# Edits to a minibinder against bacterial glutaredoxin

Our target was a bacterial glutaredoxin, with this sequence: MANIEIYTKATCPFCHRAKALLNSKGVTFQELPIDGDAIKREEMIQRSGRTTVPQIFIDAQHIGGCDDLYALDGPWWTRSPAELRDFRTI

We started from this 68-residue minibinder: VDLDRIRLHLLDFIIFGNSAELIARLLRKAVRQGDPDGALEFFEELQMAENEQRDAGRRLRAAIRAAQ

This is the structural model for those sequences.
């Protein structure tokens, strides 16, 4: 199973949309809220080079934000054959 | 394929609607607590969520009509 991490803010509509895609695929993910957490926010910035949420990582590789995650779904996942097979056959 | 598009846009409509509902509750709380900076931030986030929901609604209607 891929290790999926998503940095979020509670009121971010695109964070909600990104989580909905992940949930629709039946994958588990680790949510990393940055609300009121300067350490977590700085961690996101250093890992992603960006200051906005959401920021998604799959197996520690920076995918990007909500639009980037949806674009990955469109051309099919290429992370692993098992993960791709799971998404395509459900 | 048309059902998949309808499902996608319906989910977006619901997701952004739920986001707007949450933000509206936070906006009301900020106003009750006399927090104008927080209220402004929540109001701007609310406007964004409502705009996205409206856009999803237009896409949903178009997808339904295309399937008729």

Nothing here was measured at the bench: every structure and every effect on binding was a computed prediction.

## L11N

We began with L11N, in the binder's first helix, where the leucine had no lasting contact with the target. With the starting design as the baseline, L11N raised predicted affinity. The asparagine made no lasting contact either, so the interface offered no explanation for the gain. This variant became the parent sequence, the one on which further edits were made.

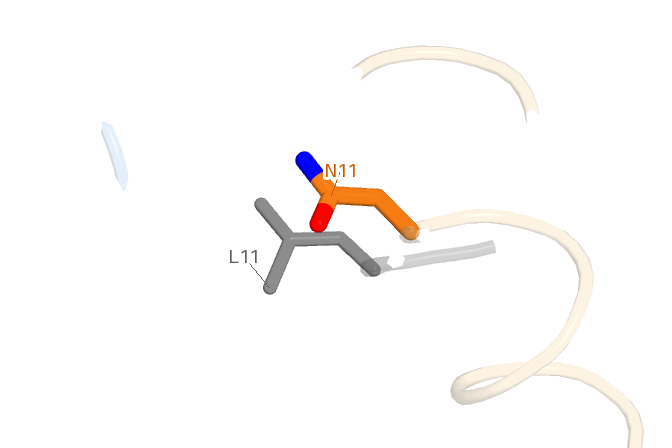
Here is L11N, with the old side chain in gray and the new one in orange; target residues are blue in the close-ups, though none is near enough to appear here. Here and below, any dashes link polar atoms that lie close in one sampled model; the text goes by what most predictions agree on, which may be fewer bonds.

## L22A

L22A shortened a first-helix leucine that only grazed the target's A10 and H16. Against the target, it made for a much worse binder in the prediction. The variant could not be placed on the target reliably. Such light contacts hardly accounted for so large a loss, though the leucine may also have supported the binder's own fold. We kept L22.

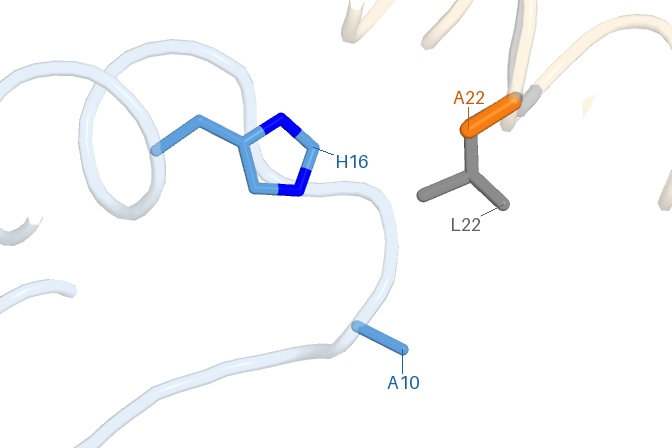
L22A is overlaid on the parent's pose, beside target residues A10 and H16.

## M48Y/A49T

In the second helix, M48Y/A49T changed two neighbors: M48 had rested against the target's P13 and F14, and A49 against P13. With this pair, the binder was expected to bind far less avidly. No dependable bound arrangement emerged. A rigid ring and a branched side chain may have crowded this patch, but we could not separate their effects. Neither edit was kept.

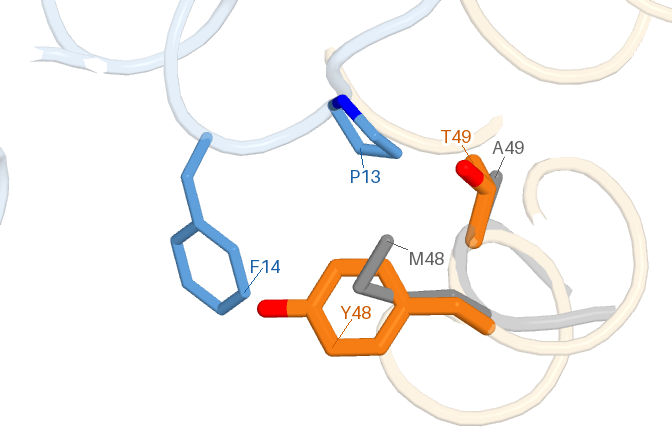
M48Y/A49T is shown on the parent's pose, with the target's P13 and F14.

## D12E/A39V

Next came D12E/A39V. The binder's D12, in the first helix, lay against the target's R17 and formed a salt bridge with it, while A39, in the second, had no consistent contact. The predicted outcome for binding was a steep decline, and the complex became too uncertain to read. Glutamate kept the charge but added a methylene, which may have misaligned the salt bridge, although A39V could also have contributed. We dropped both.

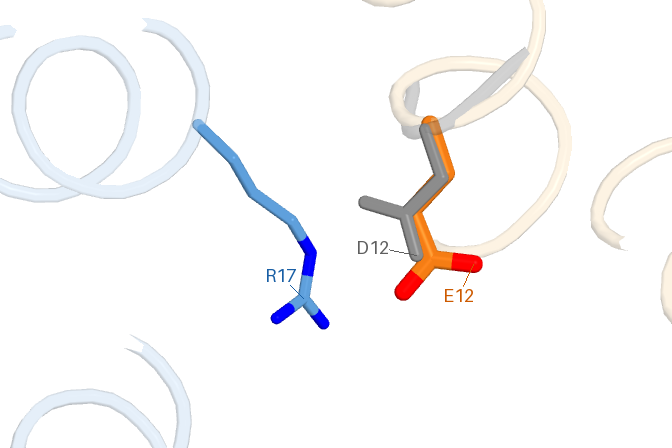
D12E is superimposed on the parent's pose, next to the target's R17.

## A49S

A49S added a hydroxyl to the small second-helix side chain that touched the target's P13. What happened to predicted binding was that it went down. Serine still touched P13, so the likely cost was chemical: a polar group had to give up water beside a proline ring that offered no hydrogen bond in return. Alanine stayed.

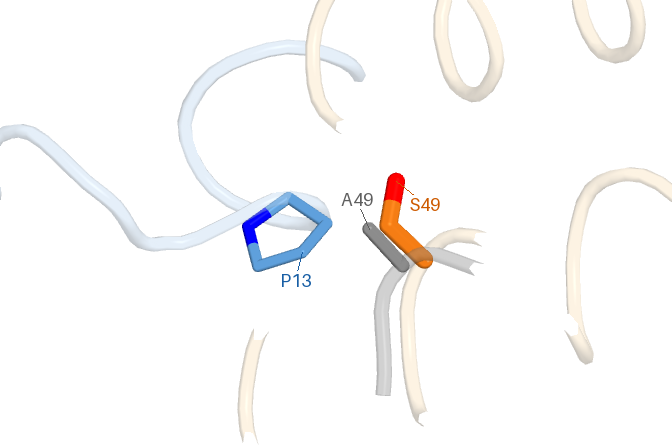
Here A49S appears with the target's P13.

## S19D

S19D put a charge in the first helix, where serine had nestled against the target's P13 and H16 and hydrogen-bonded to that histidine. The variant's computed affinity sank far below that of the parent sequence. It had no trustworthy placement on the target. Perhaps the site was too confined for a larger group, especially a carboxylate that is costly to bury. We retained serine.

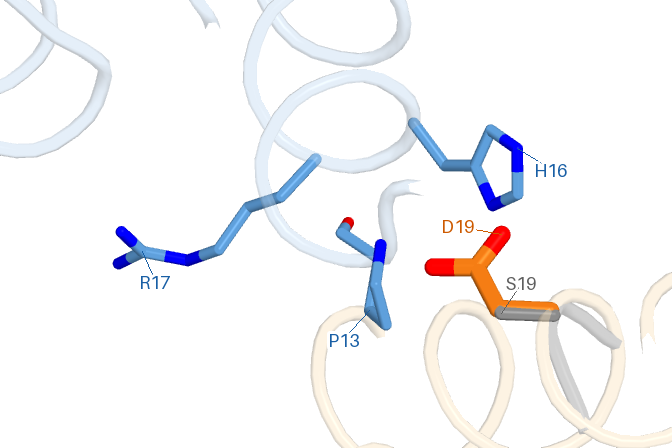
S19D is laid over the parent's pose, among target residues P13, H16 and R17.

## I15E

I15E replaced a first-helix isoleucine that lay across H16, R17 and A20 on a target helix. Relative to the parent sequence, it sharply lowered predicted affinity, and no clear binding mode remained. A nearby arginine might seem to invite glutamate, but the isoleucine had probably been covering nonpolar surface, a job poorly suited to a charged side chain. The edit was discarded.

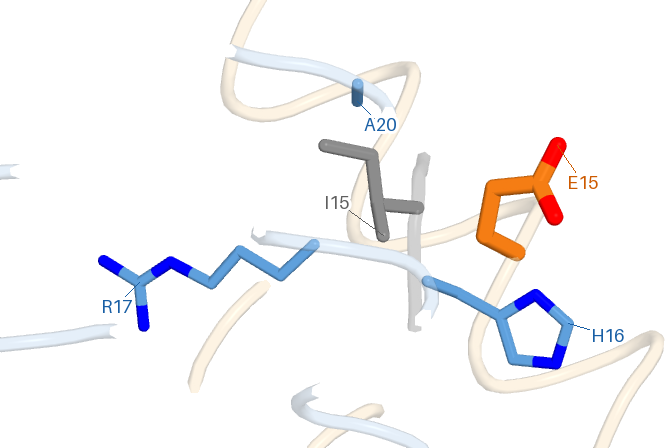
This view shows I15E with the target's H16, R17 and A20.

## M48W

M48W exchanged the second-helix methionine that leaned on the target's P13 and F14 for tryptophan. That made for a far worse predicted binder, whose position on the target was unresolved. As with the earlier tyrosine-containing pair, one reading was that flexible methionine could mold itself to these rings where a bulky aromatic could not. M48 remained.

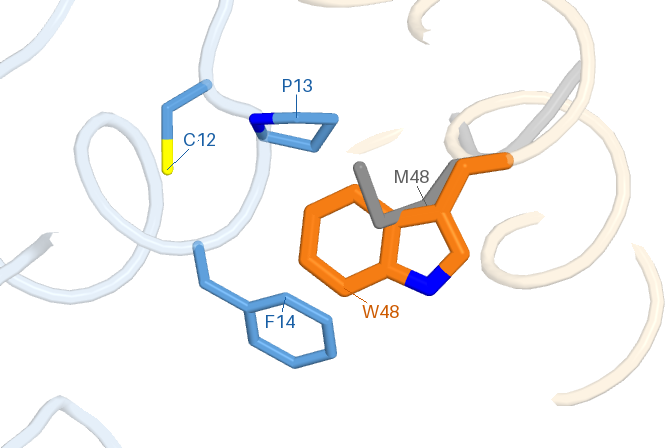
M48W is placed on the parent's pose, near the target's C12, P13 and F14.

## S19T

S19T added a methyl group to the binder serine that touched the target's P13 and hydrogen-bonded to its H16. With this edit, the binder was predicted to bind less avidly. Threonine still touched both residues, but the hydrogen bond was gone. The binder's M48 also lost the target's P13 and F14, and its A49 lost P13, although its E45 gained a hydrogen bond to the target's T11. The extra bulk seemed to have shifted how the second helix sat. We stayed with serine.

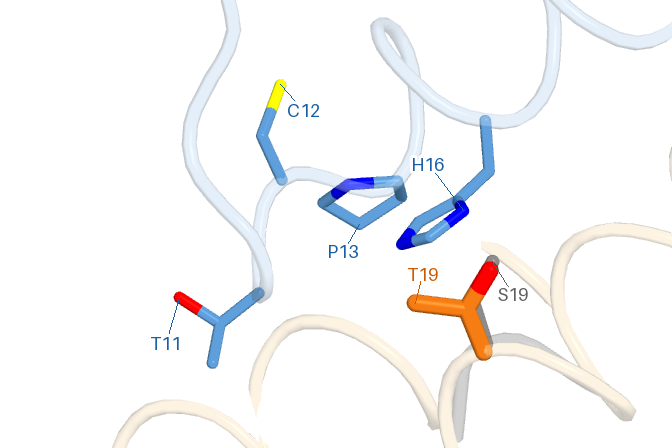
S19T is seen with target residues T11, C12, P13 and H16.

## F16Y

Then came F16Y, at a first-helix phenylalanine that sat against the target's P13, F14 and R17. The modelled result for binding was a large decline, with no convincing complex to inspect. Since tyrosine differed only by a hydroxyl, the ring's tip probably lay where there was neither room nor a partner for a polar group. The parent sequence stood.

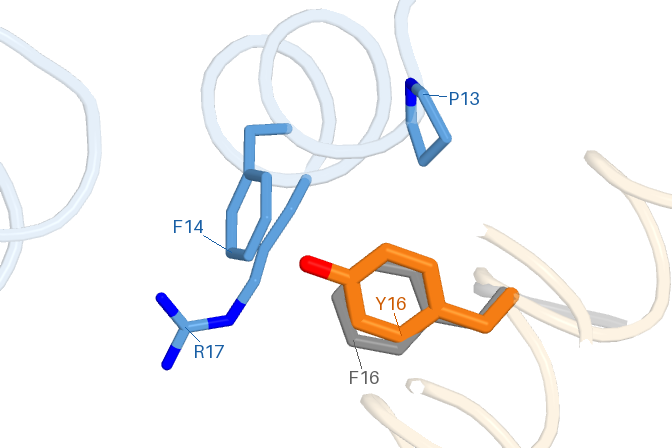
F16Y is overlaid on the parent's pose, with the target's P13, F14 and R17.

## S19F

S19F put an aromatic ring in place of the binder's small serine, which had contacted the target's P13 and hydrogen-bonded to its H16. Predicted binding went down a long way, and the binder found no well-defined seat. Phenylalanine could not supply the side-chain hydrogen bond, and its bulk likely held the two surfaces apart. We set it aside.

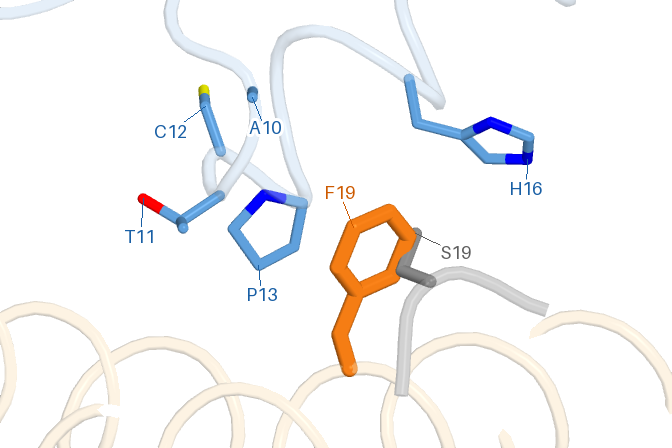
Around S19F are the target's A10, T11, C12, P13 and H16.

## E45D

E45D shortened an acidic side chain in the second helix that rested on T11, in a target loop. The variant's predicted affinity rose far above that of the parent sequence. Aspartate kept the contact and added a hydrogen bond to T11. Meanwhile, the binder's I23 picked up the target's P13 and H16, as its I15 let go of H16 and its S19 of P13. The shorter, less mobile side chain plausibly held its carboxylate at a better distance from the threonine. E45D joined L11N in the parent sequence.

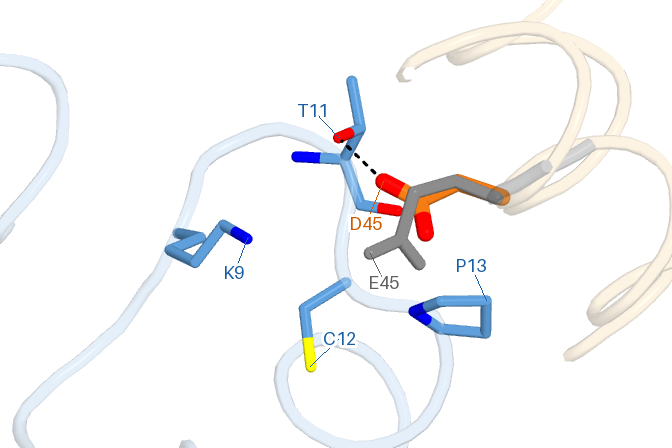
E45D is shown alongside the target's K9, T11, C12 and P13.

## D12W

D12W placed tryptophan where the binder's aspartate had formed a salt bridge with the target's R17. Against the updated parent sequence, it greatly lowered computed affinity, leaving no reliable picture of the complex. Tryptophan can stack on arginine, but this result, like the variant containing D12E, suggested that a short acid suited the site better. We kept D12.

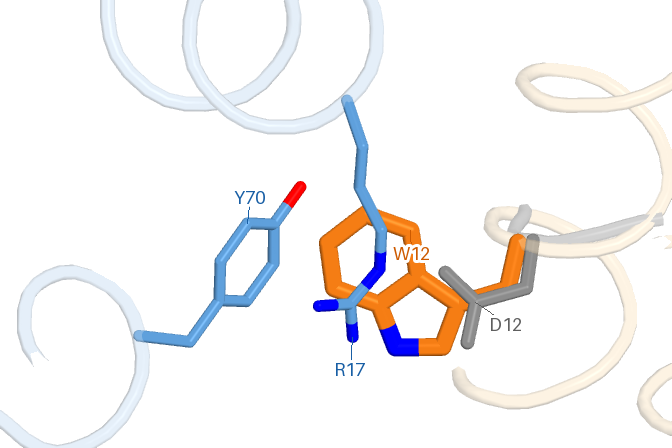
D12W is mapped onto the parent's pose, with target residues R17 and Y70.

## V1S/L8F

V1S/L8F changed the binder's N-terminal residue and a leucine early in its first helix, neither of which had a persistent target contact. Together they made for a better binder in the prediction. S1 remained uninvolved, while F8 reached the target's Y70. That aromatic contact may have extended the interface, though neither edit was tested alone. Both were carried into the parent sequence.

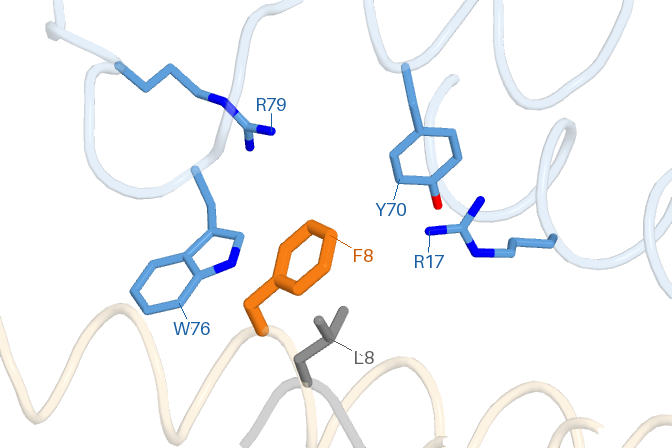
Here is L8F, with the target's R17, Y70, W76 and R79.

## F16Y with V1S/L8F/L11N/E45D in place

F16Y was now applied to this parent sequence, in which the binder's F16 still met the target's P13, F14 and R17. With tyrosine, the binder was expected to bind much less avidly. Once again, the bound geometry was uncertain. The edits elsewhere had apparently done nothing to accommodate the hydroxyl, and phenylalanine stayed.

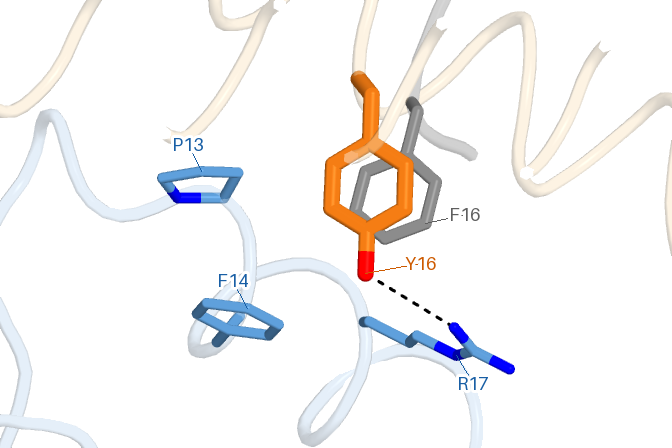
F16Y appears beside target residues P13, F14 and R17.

## I23L

I23L moved the branch point of a first-helix side chain that touched the target's T11, P13 and H16. The predicted outcome for binding was a large decline. Leucine held on to T11 alone. The binder's I15 regained the target's H16 and its S19 regained P13, but S19 no longer packed against H16, nor the binder's D45 against T11. With size and hydrophobicity nearly unchanged, shape was the likely cause. We retained isoleucine.

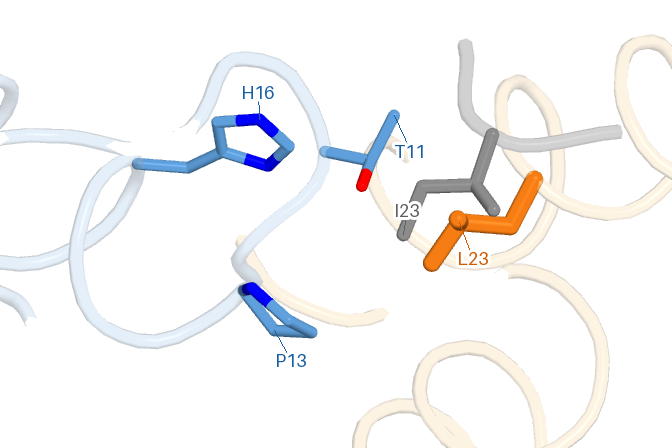
This close-up shows I23L with the target's T11, P13 and H16.

## D4E/S19V

D4E/S19V altered two first-helix residues: D4 had no regular target contact, while S19 touched and hydrogen-bonded to the target's H16. What happened to computed binding was that it fell. E4 made no regular contact, and V19 touched the target's P13 and H16 without the hydrogen bond. The binder's I15 traded the target's A20 for H16, its I23 lost P13, and its L26 lost T11. A cost for replacing serine fitted the other variants at position 19, though D4E could not be ruled out. Neither edit went forward.

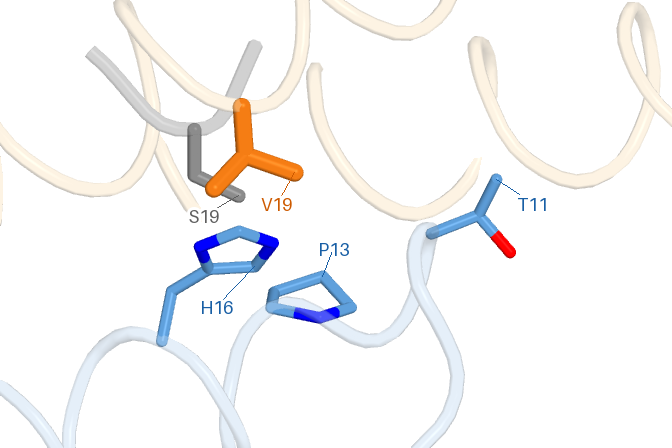
S19V is drawn with target residues T11, P13 and H16.

## R5F/I23N

R5F/I23N, also in the first helix, replaced an arginine with no sustained target contact and the isoleucine that spanned the target's T11, P13 and H16. The variant's predicted affinity sank below that of the parent sequence. F5 reached the target's W77, and N23 hydrogen-bonded to the backbone of T11 but gave up the isoleucine's packing. The binder's I15 gained the target's H16, its S19 and D45 gained P13, and its L26 lost T11. The new contacts may have only partly repaid the lost packing, though the two edits could not be judged separately. We kept neither.

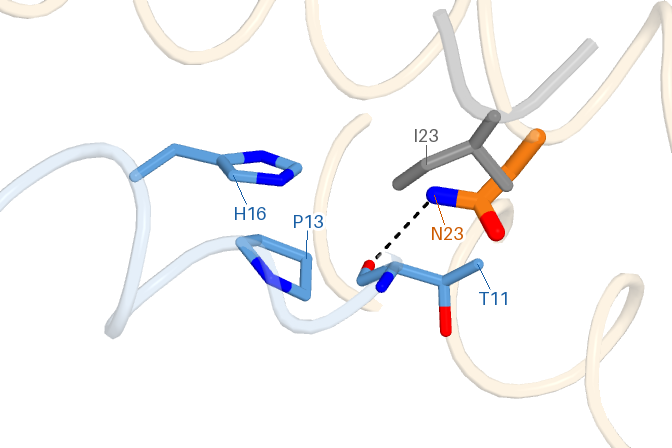
I23N is pictured with the target's T11, P13 and H16.

## V1S/L8F/L11N/E45D

The best design overall carried V1S/L8F/L11N/E45D. It was predicted to bind far better than the starting design, and its interface was modelled with confidence.

This was its sequence: SDLDRIRFHLNDFIIFGNSAELIARLLRKAVRQGDPDGALEFFEDLQMAENEQRDAGRRLRAAIRAAQ

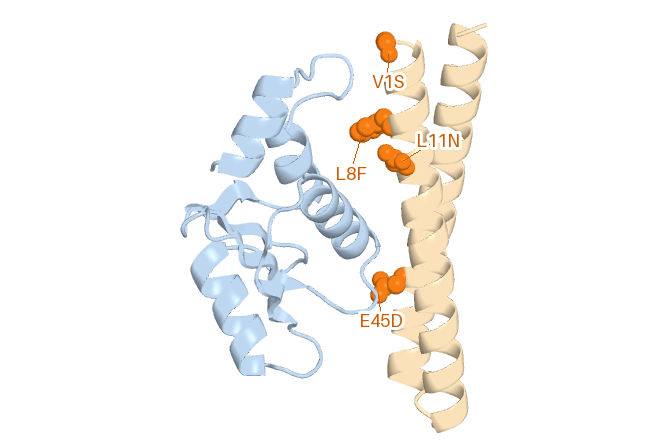
The whole final complex shows the target in pale blue and the binder in pale orange, with side chains that differ from the start as orange spheres.

So what did this target want from a binder? The predictions favored a closely fitted, mostly nonpolar surface over its T11, P13, F14, H16, R17 and A20. On the binder's first helix, that meant isoleucine at 15 and 23 and phenylalanine at 16, with leucines at 22 and 26 alongside. On the second, it meant flexible M48 and small A49 against the target's P13, flanked by F42 on the target's T11 and E52 on its F14.

The favored polar side chains were mostly short: the binder's D12 for the target's R17, S19 for its H16, and D45 for its T11. At the edges, the binder's F8 against the target's Y70 was a plausible addition, and its E41 formed a salt bridge with the target's K9, though that position, like 26, 42 and 52, was never varied.

The predictions argued against an acid at binder position 15, anything larger than serine at 19, bulky aromatics at 12 or 48, and trimming L22 to alanine. They also disfavored edits that looked conservative, such as adding a hydroxyl at 16 or 49 or putting leucine at 23.